A largely helical surface that mixes charged, small polar and hydrophobic side chains poses a chemical problem: an antibody has to cover the hydrophobic patches while finding partners for the polar groups it buries. The target here was a DUF3572 family protein from Sphingomonadales, possibly a single domain of it. All structures and binding effects were model predictions, and experiments might show otherwise.

Target sequence: MDPILALRALTEILSDETMRGRFLDLTGYDPATLRARAGEPDVANAVASFLNGHEPDLLAIARALDVKPEALAR

Starting antibody Fv: VH: QVQLQESGPGLVKPSETLSLTCTVSGGSIGGYLWSWIRQPPGKGLEWIGYISSSGNTNYNPSLKSRVTISVDTSKKQFSLKLSSVTAADTAVYYCARLPYQYILKLESIWGQGTMVTVSS VL: QSALTQPASVSGSPGQSITISCTGTSSDGVNIDYVSWYQQHPGKAPKFMIYDATNRPSGVSNRFSGSKSGNTASLTISGLQAEDEADYYCSSDDSSGNYAFGGGTKLTVL

Predicted complex (target, then binder):
């Protein structure tokens, strides 16, 4: 996934309290770690893996970013 | 570069709804949090709330019952409605992109501000 | 009361250094590590000066520096100049996404 696209997707994920909770629980990241590692491949991979496991969220985020879901899945 | 511009009426009557629009130019609207802030004359800055392109909102608890923030992604606009206004709502209103703790490597960008006076 | 406390005013002479403090006063999760600083001249929008307590955005003079210790963030302005006379705000958000500004500090250059 494009690193800039991953960061934009992450912003949409974290803006929803429920989706944020699921993301942080599944990945083990905290805000300090996310800020420190922004733009690194492991954060982009974590975003992609999270969205691949949650099709309704993948489609909602793709719509919010005006991209095809395939761009977020890989 | 990304720029923000507030627009809307500068005068609102008491008990009516204050309505403002912020237009985002020079960049994408999706993947960012878009905020409203106000500043009464001679006083400090007060955060009103934010919206994401997904439509997720968060509002200042002290204003929450009167605030609605919405987004039109096709027009690259987000808006503020503040209902049941009084003279206490007279302020300069800013739209901005703010550096929230869950937002990574973000510059803060502000509009010029627009004065809204609540008066009969 | 604001979750972030700043002194109402500070003053200094040209060429001096001054420091403005920002202390967390809320138990609701305001994290001093995410403090931003803004400069506001009369009639103008706030200008972004510092983020994450210590980092300068591109284009901000190195005379402006941020620091933190305990529950206090600080903005230091070295080599004070007349154009530094302005209002300064710190800000941060809590874990619930509620954003807060400090009450503001008026800097006077004598």
């Amino acid at each position: 996934m494009d690193p800039i696209l991953a960061l934009r997707a992450l912003t949409e994920i974290l803006s929803d309290e429920t989706m944020r909770g699921r993301f942080l629980d599944l990945t083990g990241y905290d805000p300090a770690t996310l800020r420190a590692r922004a733009g690194e491949p492991d954060v982009a991979n974590a975003v992609a893996s999270f969205l691949n496991g949650h099709e309704p969220d993948l489609l909602a985020i793709a719509r919010a970013l005006d991209v095809k879901p395939e761009a977020l899945a890989r | 570069q990304v720029q923000l511009q507030e627009s809307g009426p500068g005068l609102v009557k008491p008990s009516e709804t204050l309505s403002l629009t912020c237009t985002v130019s020079g960049g994408s609207i999706g993947g960012y949090l878009w905020s409203w802030i106000r500043q009464p004359p001679g006083k400090g800055l007060e955060w009103i709330g934010y919206i994401s392109s997904s439509g997720n909102t968060n509002y200042n608890p002290s204003l929450k019952s009167r605030v609605t923030i919405s987004v039109d992604t096709s027009k690259k606009q987000f808006s503020l409605k503040l209902s049941s206004v009084t003279a206490a709502d007279t302020a300069v209103y800013y739209c901005a992109r703010l550096p929230y703790q869950y937002i990574l490597k973000l510059e803060s960008i502000w509009g010029q501000g627009t004065m809204v006076t609540v008066s009969s | 009361q604001s979750a972030l406390t700043q002194p109402a005013s500070v003053s200094g002479s040209p060429g001096q250094s001054i420091t403005i403090s920002c202390t967390g006063t809320s138990s609701d999760g305001v994290n001093i590590d995410y403090v931003s600083w803004y400069q506001q001249h009369p009639g103008k929008a706030p200008k972004f000066m510092i983020y994450d307590a210590t980092n300068r955005p591109s284009g901000v003079s190195n005379r402006f520096s941020g620091s933190k210790s305990g529950n206090t963030a600080s903005l230091t302005i070295s080599g004070l100049q007349a154009e530094d006379e302005a209002d300064y705000y710190c800000s941060s958000d809590d874990s619930s996404g509620n954003y807060a500004f400090g009450g503001g500090t008026k800097l006077t250059v004598l």

Numbering runs sequentially along each chain. Binder residues are marked VH or VL, and unmarked residues belong to the target. At the start, CDR-H1 and CDR-H2 lay along Arg8, Thr11, Glu12 and Ser15, CDR-H3 covered a leucine-rich patch, and VL Asp52 formed a salt bridge with Arg35.

In the first design, VH Leu33 to Asp in CDR-H1 and VH Tyr102 to Val in CDR-H3 were predicted to weaken binding greatly. The leucine had rested on Thr11, and the tyrosine on Leu14, Arg20 and Pro31. No reliable pose emerged. Burying a charge or shrinking the ring could each have been costly.

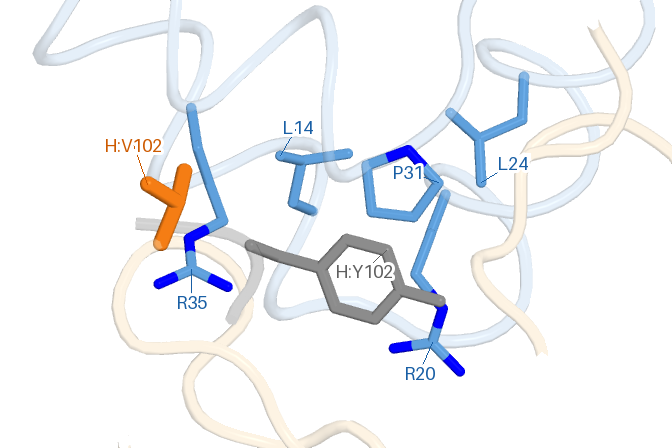
VH Tyr102 to Val, with the old side chain gray, the new one orange, and target residues including Leu14, Arg20 and Pro31 blue. Dashes in these pictures mark polar contacts in a single prediction; only those that persist from model to model count as bonds in the text.

Judged against the starting design, VH Asn56 to Val in CDR-H2 conferred diminished predicted binding. The asparagine had hydrogen-bonded to Ser15 and lain against Ser15 and Asp16. Valine's side chain cannot form such a bond, a possible cause, though the complex could not be modelled confidently.

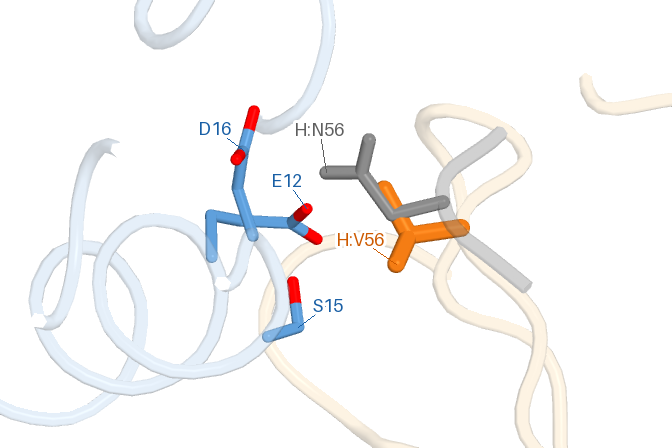
VH Asn56 to Val beside Glu12, Ser15 and Asp16.

Introducing VH Gly31 to Arg in CDR-H1 and VL Tyr34 to Thr in CDR-L1 lowered predicted affinity. The glycine backbone had bonded to Thr11 and Glu12, while the tyrosine had bonded to the Ala32 backbone and leaned on Arg35. With the pose uncertain, neither change could be singled out.

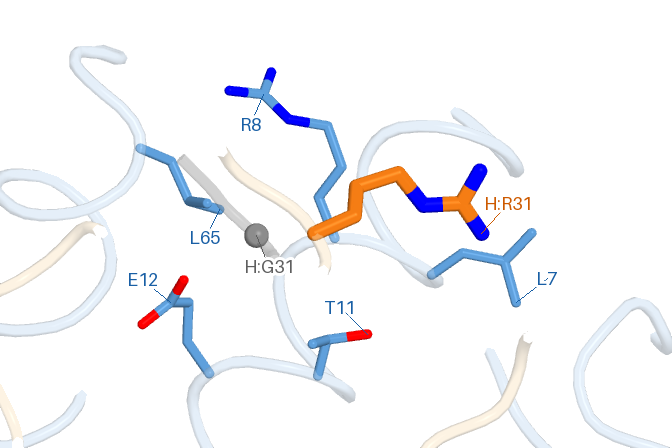
VH Gly31 to Arg near Arg8, Thr11 and Glu12.

VH Lys105 to Glu in CDR-H3 was predicted to strengthen binding. Neither side chain held a steady target contact, so contacts did not explain the gain. The charge reversal may have suited a site bearing several arginines, or steadied the loop. This became the best design so far.

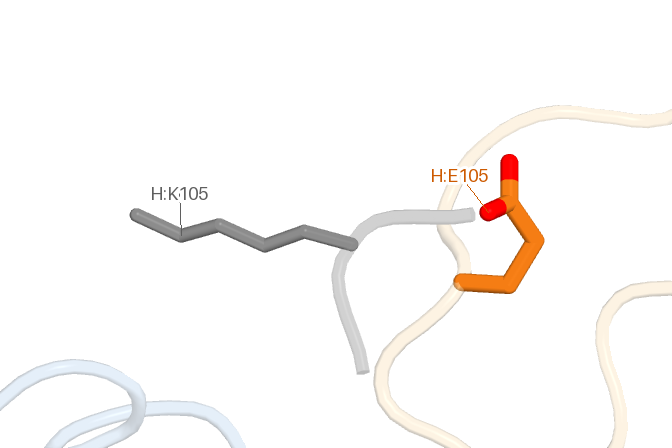
VH Lys105 to Glu, with the old binder laid onto the new pose and no target residue close enough to draw.

Against that design, VH Tyr100 to Arg and VH Tyr102 to Gln, both in CDR-H3, conferred essentially no change in predicted binding. VH Arg100 kept the backbone hydrogen bond to Arg35, which needs no particular side chain. The glutamine gave up the ring's packing on Leu14, Arg20, Leu24 and Pro31 and only grazed Leu14 and Arg35, while VH Tyr32 settled against Arg8. The ring seemed dispensable in this combination, but the pair was not kept.

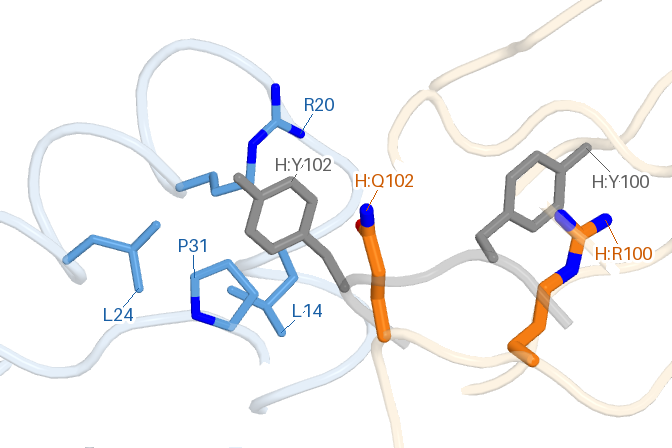
VH Tyr100 to Arg and VH Tyr102 to Gln, with Leu14, Arg20, Leu24 and Pro31.

Introducing VH Leu33 to Tyr sharply lowered predicted affinity. The tyrosine retained the packing on Thr11 and Ser15 and added hydrogen bonds to the backbones of Leu14 and Ser15. These contacts did not account for the loss, though accommodating the larger ring may have caused strain.

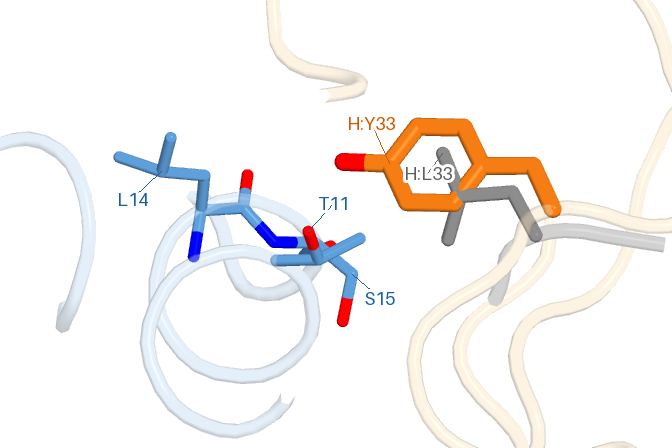
VH Leu33 to Tyr against Thr11, Leu14 and Ser15.

VH Gly30 to Gln and VH Gly31 to Tyr in CDR-H1 were predicted to weaken binding greatly. The glycines' backbone bonds to Arg8, Thr11 and Glu12 gave way to tyrosine packing and a faint glutamine contact on Arg8. Despite new contacts elsewhere, VH Leu33 left Thr11 and CDR-H2 lost bonds to Glu12 and Ser15, suggesting that added bulk pushed the loops off the helix.

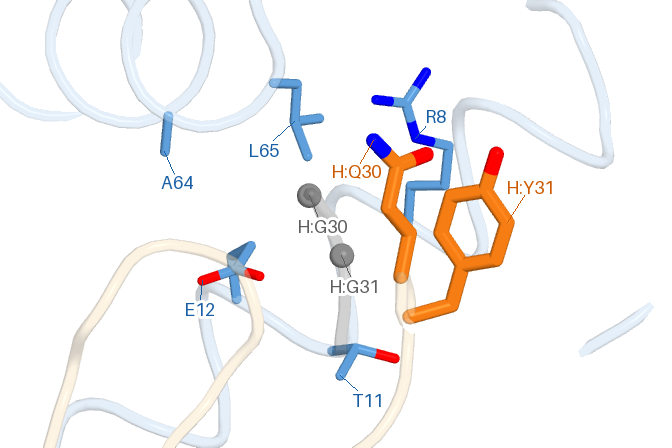
VH Gly30 to Gln and VH Gly31 to Tyr near Arg8, Thr11 and Glu12.

Judged against the best design so far, VH Gln101 to Pro in CDR-H3 and VL Gly29 to Val in CDR-L1 conferred improved predicted binding. The backbone bonds from VH positions 100 and 101 to Arg35 disappeared, the proline only brushed that arginine, and VL position 29 stayed clear of the target. Contacts offered little explanation, but either change could have stiffened its loop. Both were carried forward.

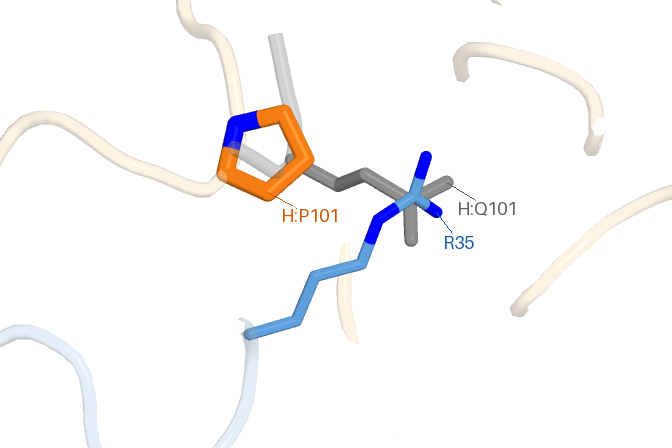
VH Gln101 to Pro beside Arg35, with the old binder laid onto the new pose.

Introducing VH Ser53 to Gly in CDR-H2 and VH Ile103 to Leu in CDR-H3 greatly raised predicted affinity. The pose shifted. The serine's bonds to Glu12 and the Ala64 backbone were replaced by a glycine backbone bond to Glu12. Where isoleucine had rested on Thr11, leucine bonded to it through the backbone and packed against Leu14 and Arg20. VH Tyr50 also engaged Ser15, and VH Ser52 regained a bond to Glu12. Together the changes seemed to seat the binder better, and both were kept.

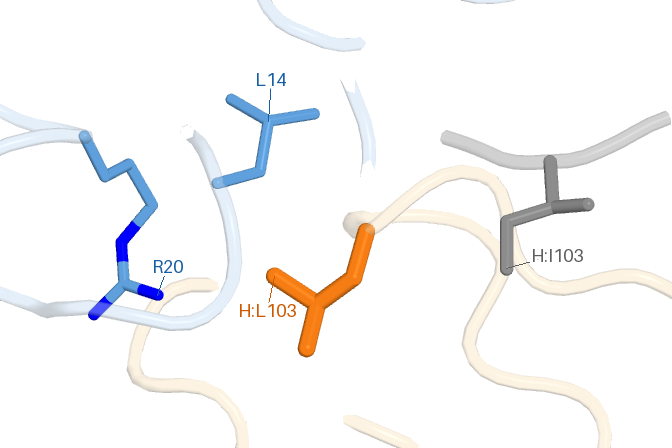
VH Ile103 to Leu beside Leu14 and Arg20, with the old binder laid onto the new pose.

VH Pro101 to Asp was predicted to weaken binding. Aspartate preserved the packing on Arg35 and added a salt bridge, but VH Leu103 and VL Ser96 lost hold of Arg20. Since proline had also replaced glutamine in an improved design, its rigidity may have mattered more than a polar bond.

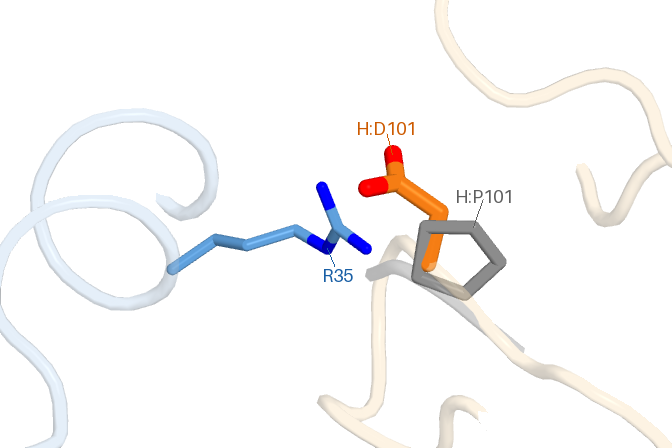
VH Pro101 to Asp beside Arg35.

Compared with the best design so far, VH Gly31 to Tyr alone conferred much diminished predicted binding. The glycine backbone had bonded to Glu12, and the variant had no dependable pose. As with the earlier arginine and tyrosine, there was probably too little room for a large side chain.

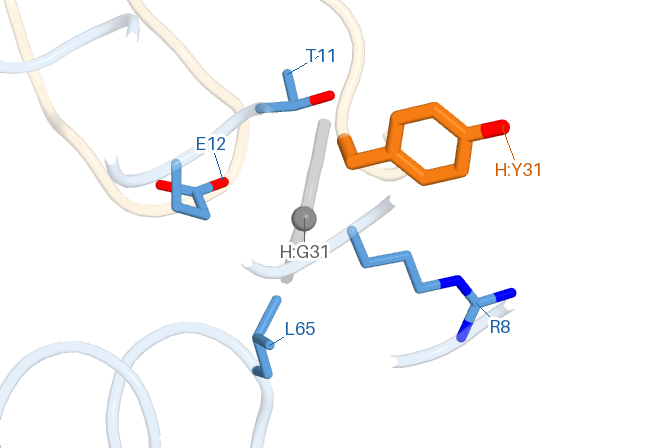
VH Gly31 to Tyr near Arg8, Thr11 and Glu12.

Introducing VH Asn56 to Thr lowered predicted affinity. The asparagine's bonds to Ser15 and the Glu12 backbone vanished, leaving only packing on Asp16, and contacts with Arg20 slipped elsewhere. Like valine, threonine is short and branches near the backbone, so it may have lacked the reach.

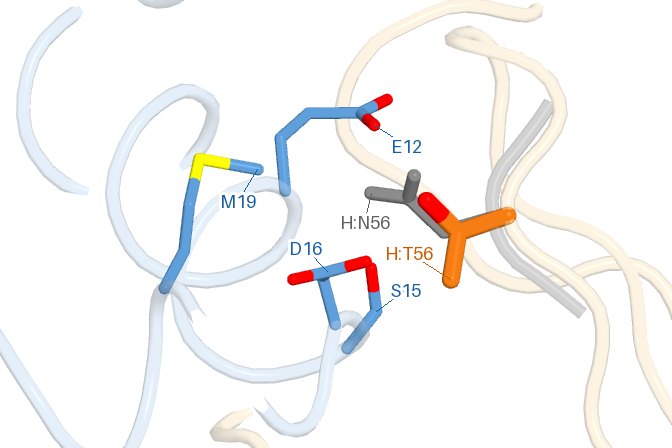
VH Asn56 to Thr near Glu12, Ser15 and Asp16.

VH Tyr50 to Asn in CDR-H2 and VH Leu103 back to Ile were predicted to weaken binding. The asparagine lost the tyrosine's packing and bond at Ser15. The isoleucine abandoned Thr11, Leu14 and Arg20 for a glancing contact with Leu7 as the pose moved. Either loss could have been responsible.

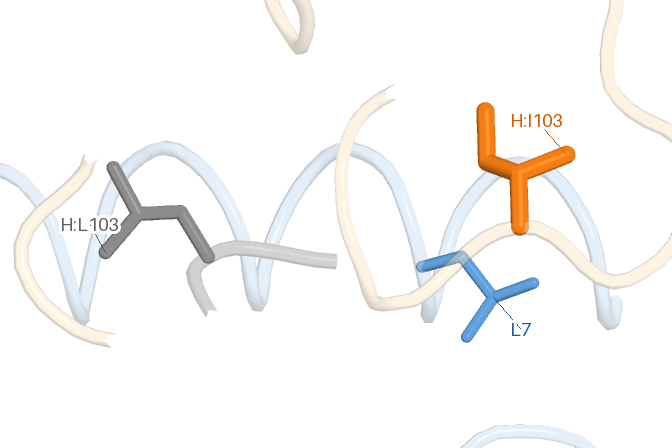
VH Leu103 to Ile near Leu7, with the old binder laid onto the new pose.

Judged against the best design so far, VL Val30 to Leu in CDR-L1 and VL Pro57 to Ala in CDR-L2 conferred diminished predicted binding. Neither position touched the target steadily before or after, yet VH Leu103 lost its Thr11 bond and Arg20 packing. The effect was presumably indirect.

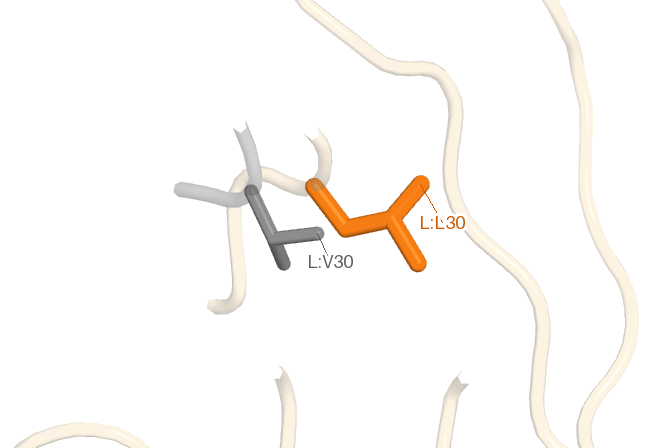
VL Val30 to Leu, with no target residue close enough to draw.

Introducing VH Ser52 to Arg in CDR-H2 and VH Tyr102 to Leu sharply lowered predicted affinity. The serine had bonded to Glu12 and the tyrosine had covered Pro31. No trustworthy pose remained. Arginine complements glutamate in charge but may have been too long here, though the leucine could also have contributed.

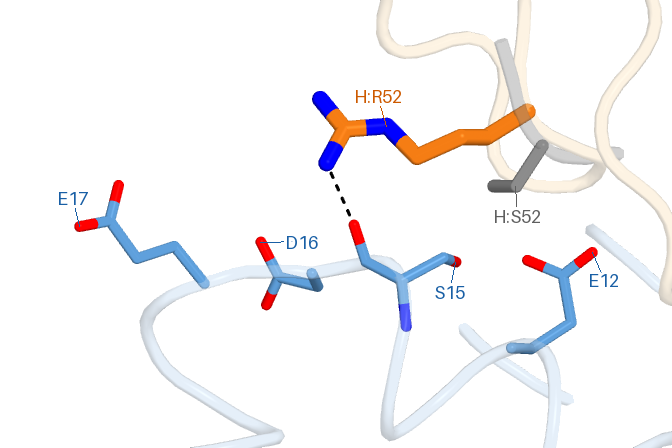
VH Ser52 to Arg near Glu12, Ser15, Asp16 and Glu17.

VH Tyr50 to Ile and VL Asp52 to Ala in CDR-L2 were predicted to weaken binding greatly. Neither new residue kept a steady target contact, so the tyrosine's grip on Ser15 and the aspartate's salt bridge to Arg35 went together. The design probably suffered from losing anchors on separate helices, in unknown shares.

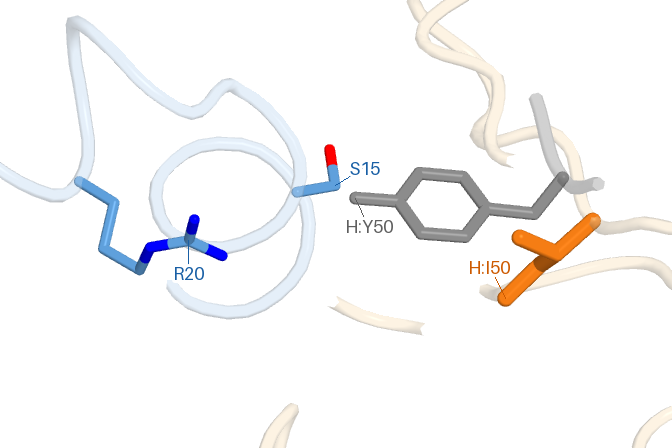
VH Tyr50 to Ile near Ser15 and Arg20.

Against the best design so far, VH Asn56 to Tyr conferred about the same predicted binding. The bonds to Glu12 and Ser15 were lost, but the ring still covered Ser15 and Asp16, extended to Met19 and Ile61, and hydrogen-bonded to Asp57. This reach, which valine and threonine lacked, apparently compensated. Asparagine was retained.

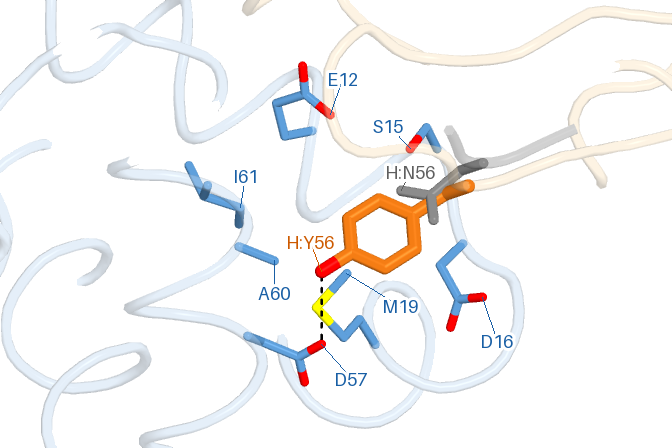
VH Asn56 to Tyr among Ser15, Asp16, Met19, Asp57 and Ile61.

The best design overall combined VH Ser53 to Gly, VH Gln101 to Pro, VH Ile103 to Leu, VH Lys105 to Glu and VL Gly29 to Val. Its interface was modelled confidently, and it was predicted to bind far better than the start.

Final antibody Fv: VH: QVQLQESGPGLVKPSETLSLTCTVSGGSIGGYLWSWIRQPPGKGLEWIGYISGSGNTNYNPSLKSRVTISVDTSKKQFSLKLSSVTAADTAVYYCARLPYPYLLELESIWGQGTMVTVSS VL: QSALTQPASVSGSPGQSITISCTGTSSDVVNIDYVSWYQQHPGKAPKFMIYDATNRPSGVSNRFSGSKSGNTASLTISGLQAEDEADYYCSSDDSSGNYAFGGGTKLTVL

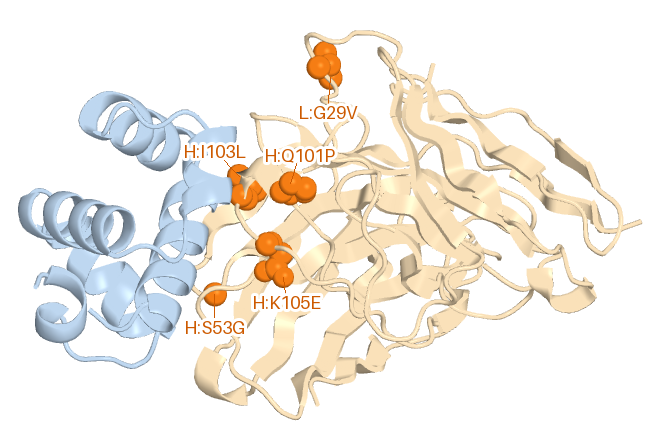
The final complex, with the target pale blue, the binder pale orange and side chains that differ from the start as orange spheres.

For this target, the predictions favored small residues along Arg8 to Glu12: glycines at VH 30, 31 and 53 bonding through their backbones, and serines at VH 52 and 54 bonding to Glu12. They favored leucine at VH 33 over Thr11, tyrosine at VH 50 against Ser15, and a side chain with polar reach, asparagine or tyrosine, at VH 56. VH Leu103 and VH Leu104 covered the patch around Leu10 and Leu14, while CDR-L3 backbone groups met Arg20. Arg35 was held by VH Pro101, VL Tyr34 and the VL Asp52 salt bridge, and glutamate was preferred to lysine at VH 105. Several of these preferences rested on paired changes or contacts alone. The predictions disfavored bulk at VH 31 and 33, short branched residues at VH 56, and giving up the proline at VH 101 for an extra salt bridge.